Student: What surface of the target, glutaredoxin, does this minibinder cover?

Tutor: A mostly helical face and its neighboring loops, mixing charged and hydrophobic side chains. All structures and outcomes here are computed predictions, with no binding measurements behind them.

Student: The target sequence is MKAVVYSRDNCQWCDRVRQLFKSVDIKYIEYKYGVDYTKQEFQQEFGCDATFPQIQIDNKHIGGCKDTLHYLKTKNLI

The starting binder, our first baseline, is QQEDEEEEEEDELFQRFLIILRQLLRILRWLSSNGSRNPDAWRMYEQMMELLEQILDQLEEFLERQEQQ

Computed backbone of the complex, before any changes:
């Protein structure tokens, strides 16, 4: 199982998602706003109302932090 | 001042979530290895899952506040 995290600076839930993935031993790569992508690219990919972070798992867009917690519970990883 | 207290409360709640999650994973691994027929271990798992879900509900409230602002 591989995850992708779209994050930004000054983002508590980005930090929490990192801690969550480390705790459940999920490997992830991270793309940072302003370094790896622009706001327009983020909004085109995830919508103009999307918040940080946005999570993909196994090439599927899962959503934000709430959707990620729900997904992991559904997979019995938490 | 209240924002600082809410951030500390949120951080403590998230750290409790991680601690409980790690304990649940250990219990689940034990049940898988030693027998899913131990009723005391399953009762402990169910109690900790219930606690985890209560903590998740509280964390989801913080997430919804962050999404609004």
């Amino acid at each position: 199982m591989k995850a992708v995290v779209y994050s930004r600076d000054n983002c508590q839930w980005c930090d929490r998602v990192r801690q969550l993935f480390k705790s459940v031993d999920i490997k992830y790569i991270e793309y940072k706003y302003g370094v790896d992508y622009t706001k327009q690219e983020f909004q085109q990919e995830f919508g103009c109302d999307a918040t940080f972070p946005q999570i993909q798992i196994d090439n599927k867009h899962i959503g934000g932090c709430k959707d990620t917690l729900h997904y992991l519970k559904t997979k019995n990883l938490i | 001042q209240q924002e600082d207290e809410e951030e500390e409360e949120e951080d403590e709640l998230f750290q409790r979530f991680l601690i409980i999650l790690r304990q649940l994973l250990r219990i689940l691994r034990w049940l898988s290895s030693n027998g899913s027929r131990n009723p005391d271990a399953w009762r402990m798992y169910e109690q900790m899952m219930e606690l985890l879900e209560q903590i998740l509900d509280q964390l989801e409230e913080f997430l919804e506040r962050q999404e609004q602002q």

Is E60→D, in the binder's second helix, predicted to bind more tightly or more loosely?

Tutor: About equally, so the baseline stays. The starting binder has no reliable pose, while the shorter D60 forms a salt bridge with target K66.

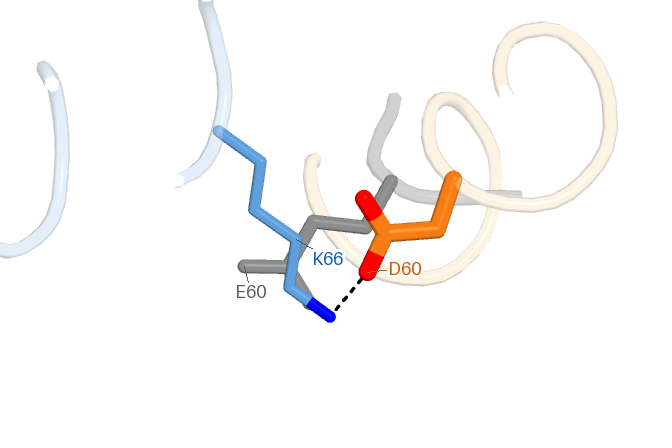
E60→D beside target K66, with the old side chain gray, the new one orange and target residues blue. In every panel, a dashed line is a polar contact in that particular model; only those that persist from model to model count as bonds in the text.

Student: Does M49→I, in the same helix, strengthen binding?

Tutor: No, predicted binding weakens. Neither design docks convincingly, so contacts cannot explain why.

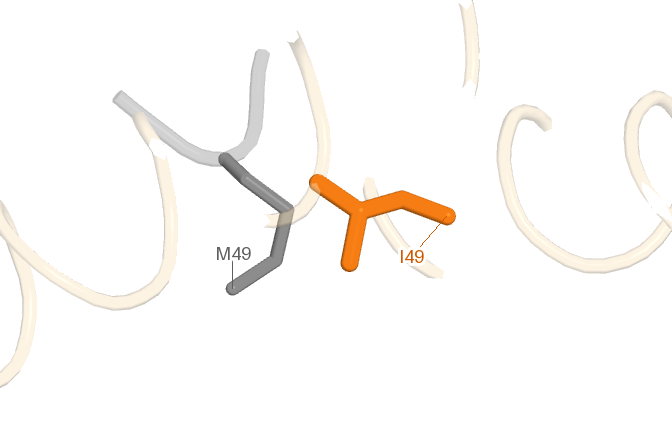
M49→I, with the old binder overlaid on the new pose and no target residue nearby.

Student: What happens with E10→W, in the first helix?

Tutor: Predicted binding deteriorates. An aromatic ring replaces an acid, but the pose remains too uncertain to suggest a cause.

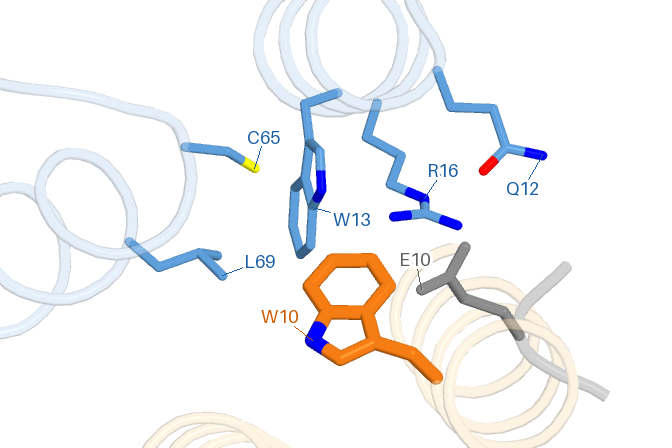
E10→W with target Q12, W13, R16, C65 and L69.

Student: Is binding preserved with L63→M, in the second helix?

Tutor: Preserved and improved, in the prediction. A defined pose emerges with M63 against target W13, whose ring may suit a flexible, unbranched side chain. This becomes the baseline.

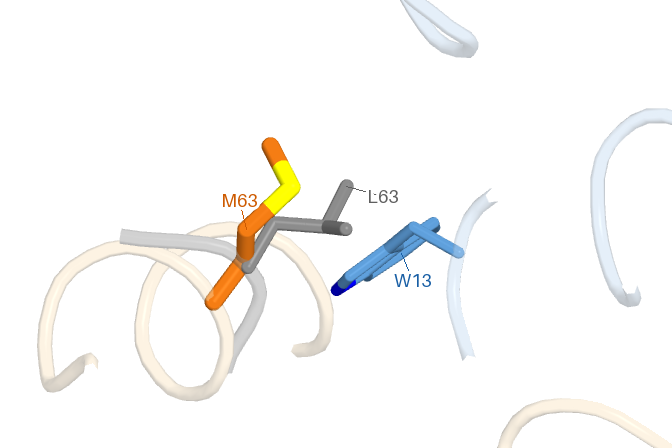
L63→M beside target W13, with the old binder overlaid on the new pose.

Student: Is L56→W, also in that helix, tighter or looser?

Tutor: Looser, by prediction. Leucine touches target W13, C65, K66 and L69; tryptophan keeps the last two and trades the others for H70. Binder F17 also leaves target L20, suggesting that the bulk disturbs the fit.

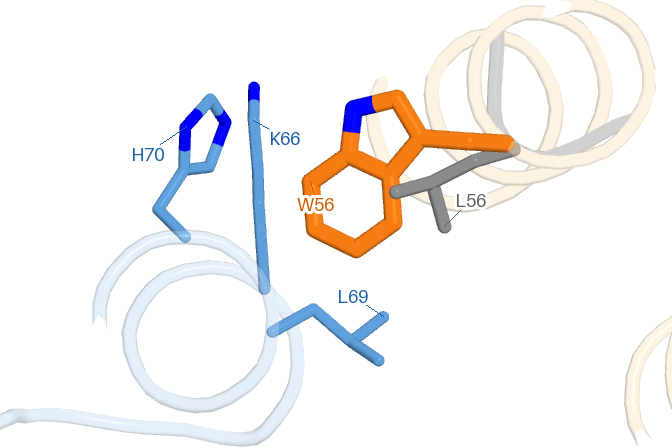
L56→W with target K66, L69 and H70, the old binder overlaid on the new pose.

Student: Does F14→A/F17→L/L21→N/L25→I, along the first helix, strengthen the hold?

Tutor: No, predicted binding is far weaker and the pose becomes unreliable. The original residues cover target R16, Q19, L20, V24, L69 and I78. Losing hydrophobic surface probably hurts, though no single substitution can be blamed.

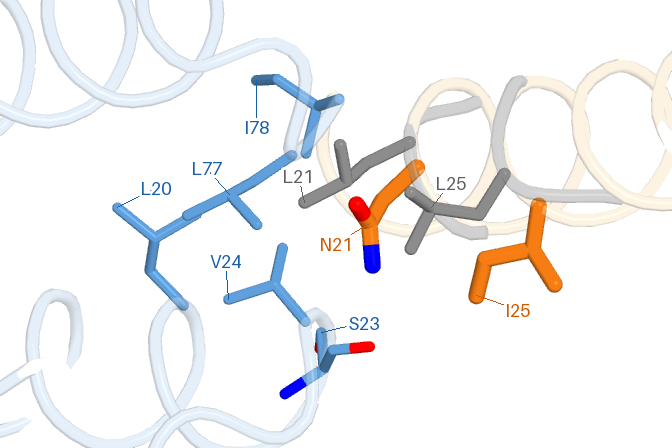
L21→N/L25→I overlaid on the earlier pose, with target L20, S23, V24, L77 and I78.

Student: What about L18→S, in that same helix?

Tutor: Predicted binding falls sharply, leaving no dependable pose. Leucine lies against target Q19; small, polar serine may lose that packing and also support the helix less well.

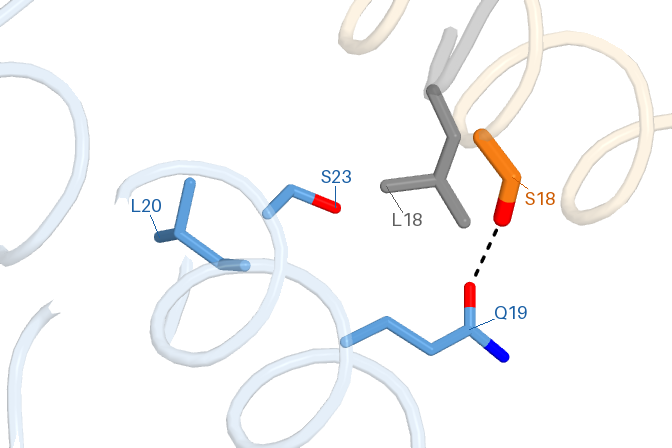
L18→S with target Q19, L20 and S23.

Student: Is binding preserved with E10→Q/Q15→L/L28→N/E53→Q, across both helices?

Tutor: No, it is predicted to decline, and the pose shifts. Salt bridges from binder positions 10 and 53 to target R16 and K73 become neutral hydrogen bonds. Position 15 loses its hydrogen bond to target Q19, and 28 its packing on target I78. Any of these could contribute.

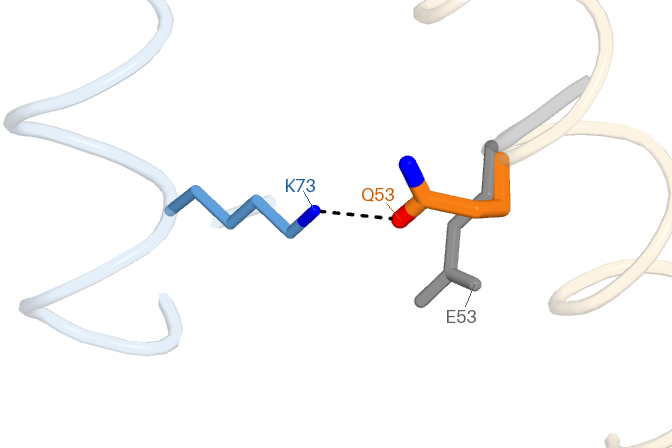
E53→Q beside target K73, with the old binder overlaid on the new pose.

Student: Does L21→F, in the first helix, bind more tightly or more loosely?

Tutor: Much more loosely in the model, with no trustworthy pose. Leucine rests against target V24, where a rigid ring may not fit.

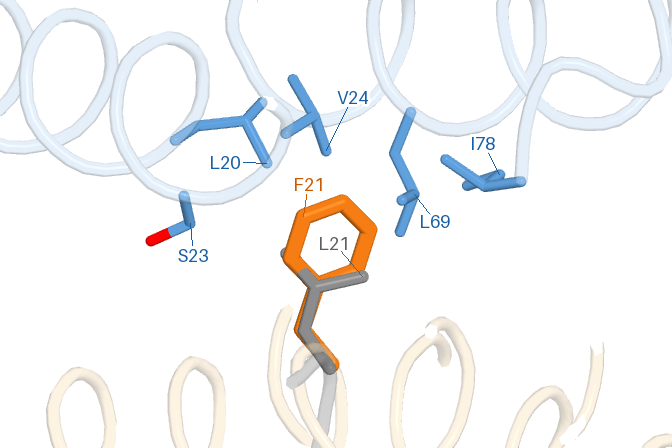
L21→F with target L20, S23, V24, L69 and I78.

Student: Does D57→R, in the second helix, strengthen binding?

Tutor: No, predicted binding weakens. Aspartate pairs with target K66, whereas arginine finds no lasting partner and the pose moves. A positive charge probably suits that lysine poorly.

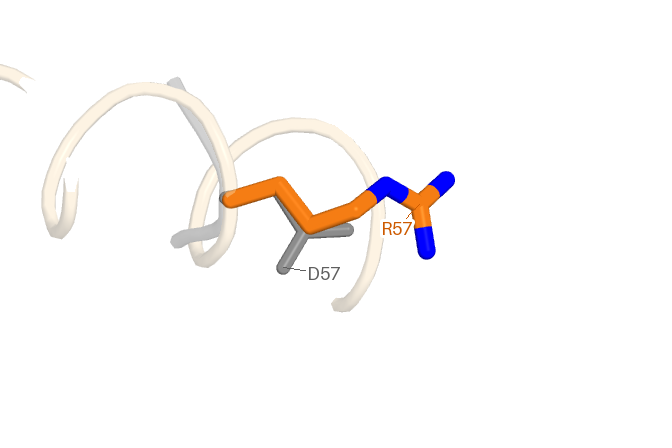
D57→R, with the old binder overlaid on the new pose and no target residue nearby.

Student: What happens with D11→Q, in the first helix?

Tutor: Predicted binding improves, making this the baseline. Yet aspartate's hydrogen bond to target Q12 and salt bridge with R16 both vanish, and glutamine makes no stable contact. The contacts don't explain the gain, though glutamine generally favors helices more.

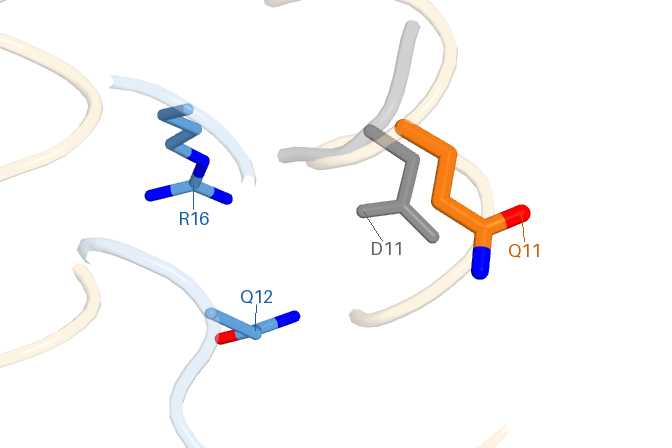
D11→Q with target Q12 and R16.

Student: Is binding preserved with F14→W/L25→R/L52→Y/Q69→F, spanning both helices and the tail?

Tutor: It is predicted to improve, in a shifted pose, and all four are carried forward. Where binder F14 touched target R16 and Q19, W14 packs against W13, R16, L20 and C65 and hydrogen-bonds to Q19. Binder R25 gives up target I78 but hydrogen-bonds to the backbone of V24 and L77. Binder Y52 goes from grazing target L69 to resting on I78. At the previously unengaged tip, binder F69 nestles among target Y33, K39, F42 and F52, a largely aromatic patch. The credit cannot be divided.

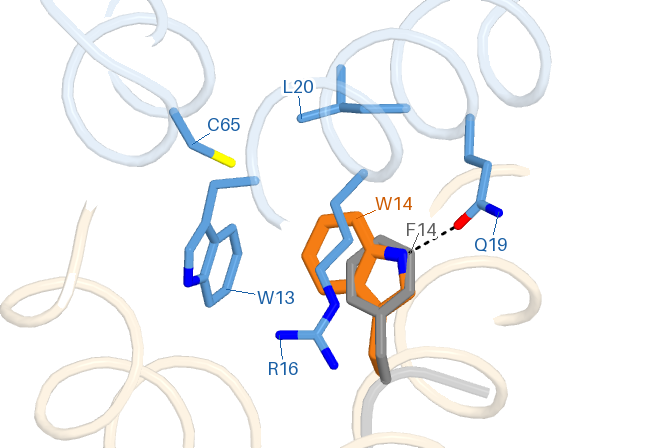
F14→W with target W13, R16, Q19, L20 and C65.

Student: Is E60→V tighter or looser?

Tutor: Neither; predicted binding is similar, and the baseline stands. Valine loses the salt bridge and only brushes target K66, so that pairing seems dispensable.

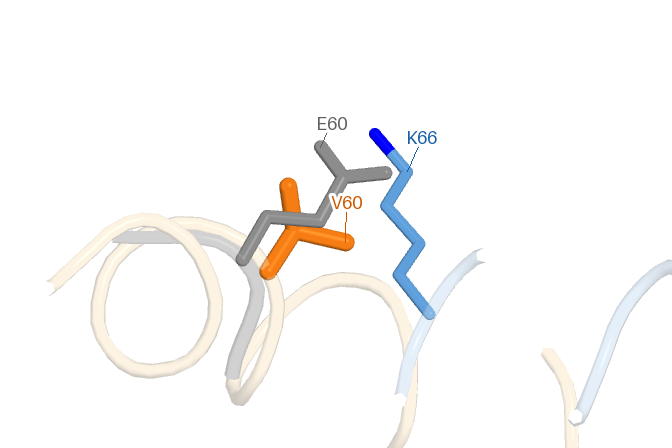
E60→V beside target K66.

Student: Does R22→E/R29→H/Y52→R/E67→F strengthen the hold?

Tutor: No, predicted binding weakens. In the first helix, positions 22 and 29 lose a hydrogen bond to target S23 and a salt bridge with D25. Binder R52 still touches target I78 but sits near the like-charged K73. In the tail, F67 keeps a backbone bond to target F52 but loses the R8 salt bridge. Poorer charge matching is a plausible shared cause.

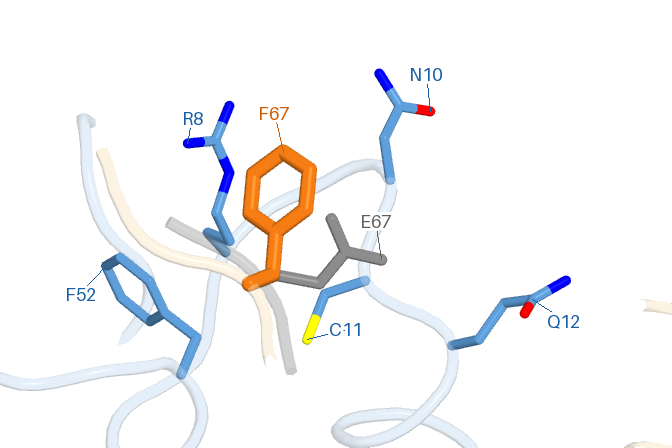
E67→F with target R8, N10, C11, Q12 and F52.

Student: What happens with Q15→F/R29→E/Y45→F/E67→D?

Tutor: Predicted binding deteriorates greatly, although binder F15 gains packing on target Q19. Binder E29 cannot pair with the acidic target D25, and F45, in the second helix, lacks the hydroxyl that bonded to target I78's backbone. Binder D67 retains target R8 but no longer packs against F52. These losses may add up.

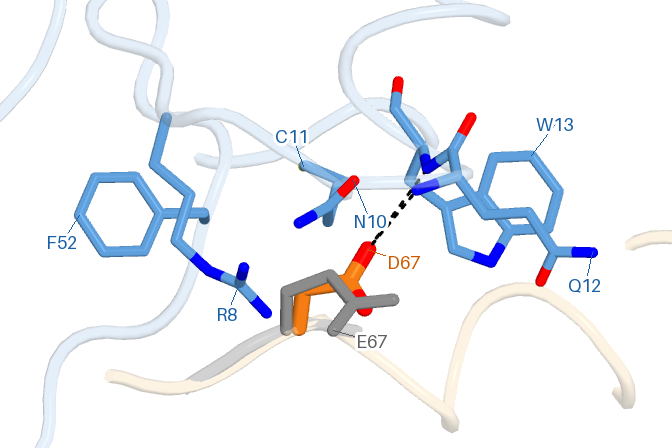
E67→D with target R8, N10, C11, Q12, W13 and F52.

Student: Is binding preserved with L24→R/E53→D/E67→D/Q68→N?

Tutor: No, the model has it greatly reduced. Binder R24 gains a backbone bond to target I78, and N68 keeps its backbone bond to target R8. But binder D53 loses the salt bridge with target K73, and D67 again loses packing against target F52. The shorter acids may lack reach, though neither is tested alone.

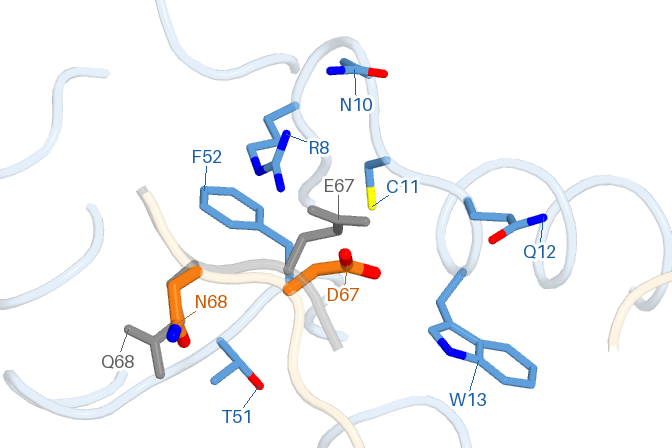
E67→D/Q68→N with target R8, N10, C11, Q12, W13, T51 and F52.

Student: Is E10→N/F62→M/Q66→Y/F69→Q tighter or looser?

Tutor: Far looser in the prediction, with a shifted pose. Binder N10 loses the salt bridge with target R16. Binder M62 and Y66 both lean on target W13, giving up hydrogen bonds to W13 and T51 respectively. Binder Q69 leaves the aromatic patch, plausibly one of several costs.

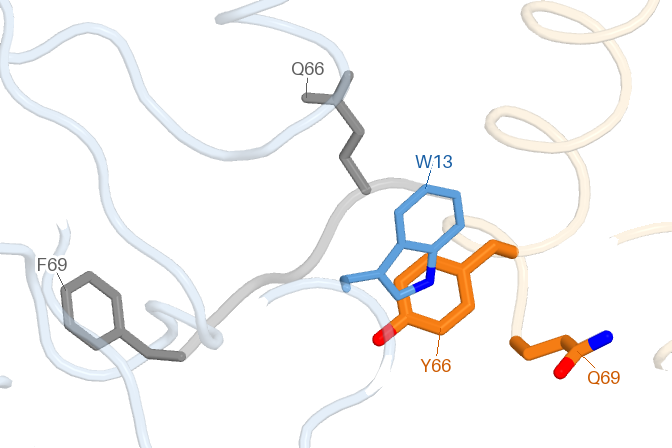
Q66→Y/F69→Q with target W13, the old binder overlaid on the new pose.

Student: Which design is best overall?

Tutor: The one carrying D11→Q/F14→W/L25→R/L52→Y/L63→M/Q69→F, with a confidently modelled interface and far better predicted binding than the start.

Its sequence is QQEDEEEEEEQELWQRFLIILRQLRRILRWLSSNGSRNPDAWRMYEQMMELYEQILDQLEEFMERQEQF

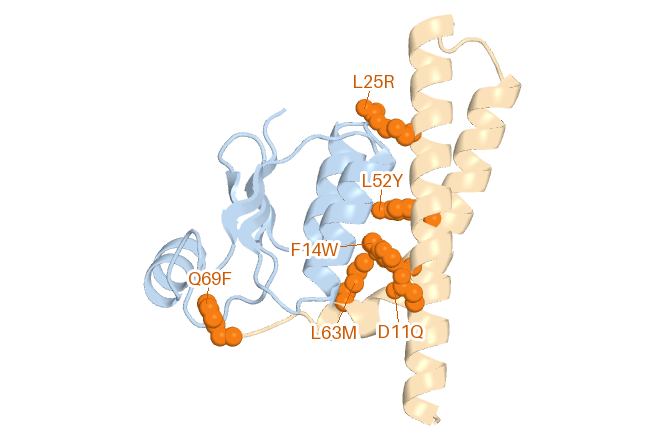
The final complex, with the target pale blue, the binder pale orange and changed side chains as orange spheres.

Student: What does this target want from a binder?

Tutor: The predictions favor a hydrophobic core: leucines at binder positions 18, 21 and 56, methionine at 63 against target W13, and glutamine over aspartate at nearby 11. Combined substitutions also support binder W14 beside target W13, F17 on target L69, Y45 and Y52 on target I78, R25 along the target's backbone, and F69 in the aromatic patch.

Around the rim, they favor complementary charges: binder E10, E53 and E67 for target R16, K73 and R8, and binder R29 for target D25, though that evidence also comes from grouped changes. Position 60 is tolerant. They disfavor serine at 18, bulky rings at 21 or 56, and arginine in place of the aspartate at 57.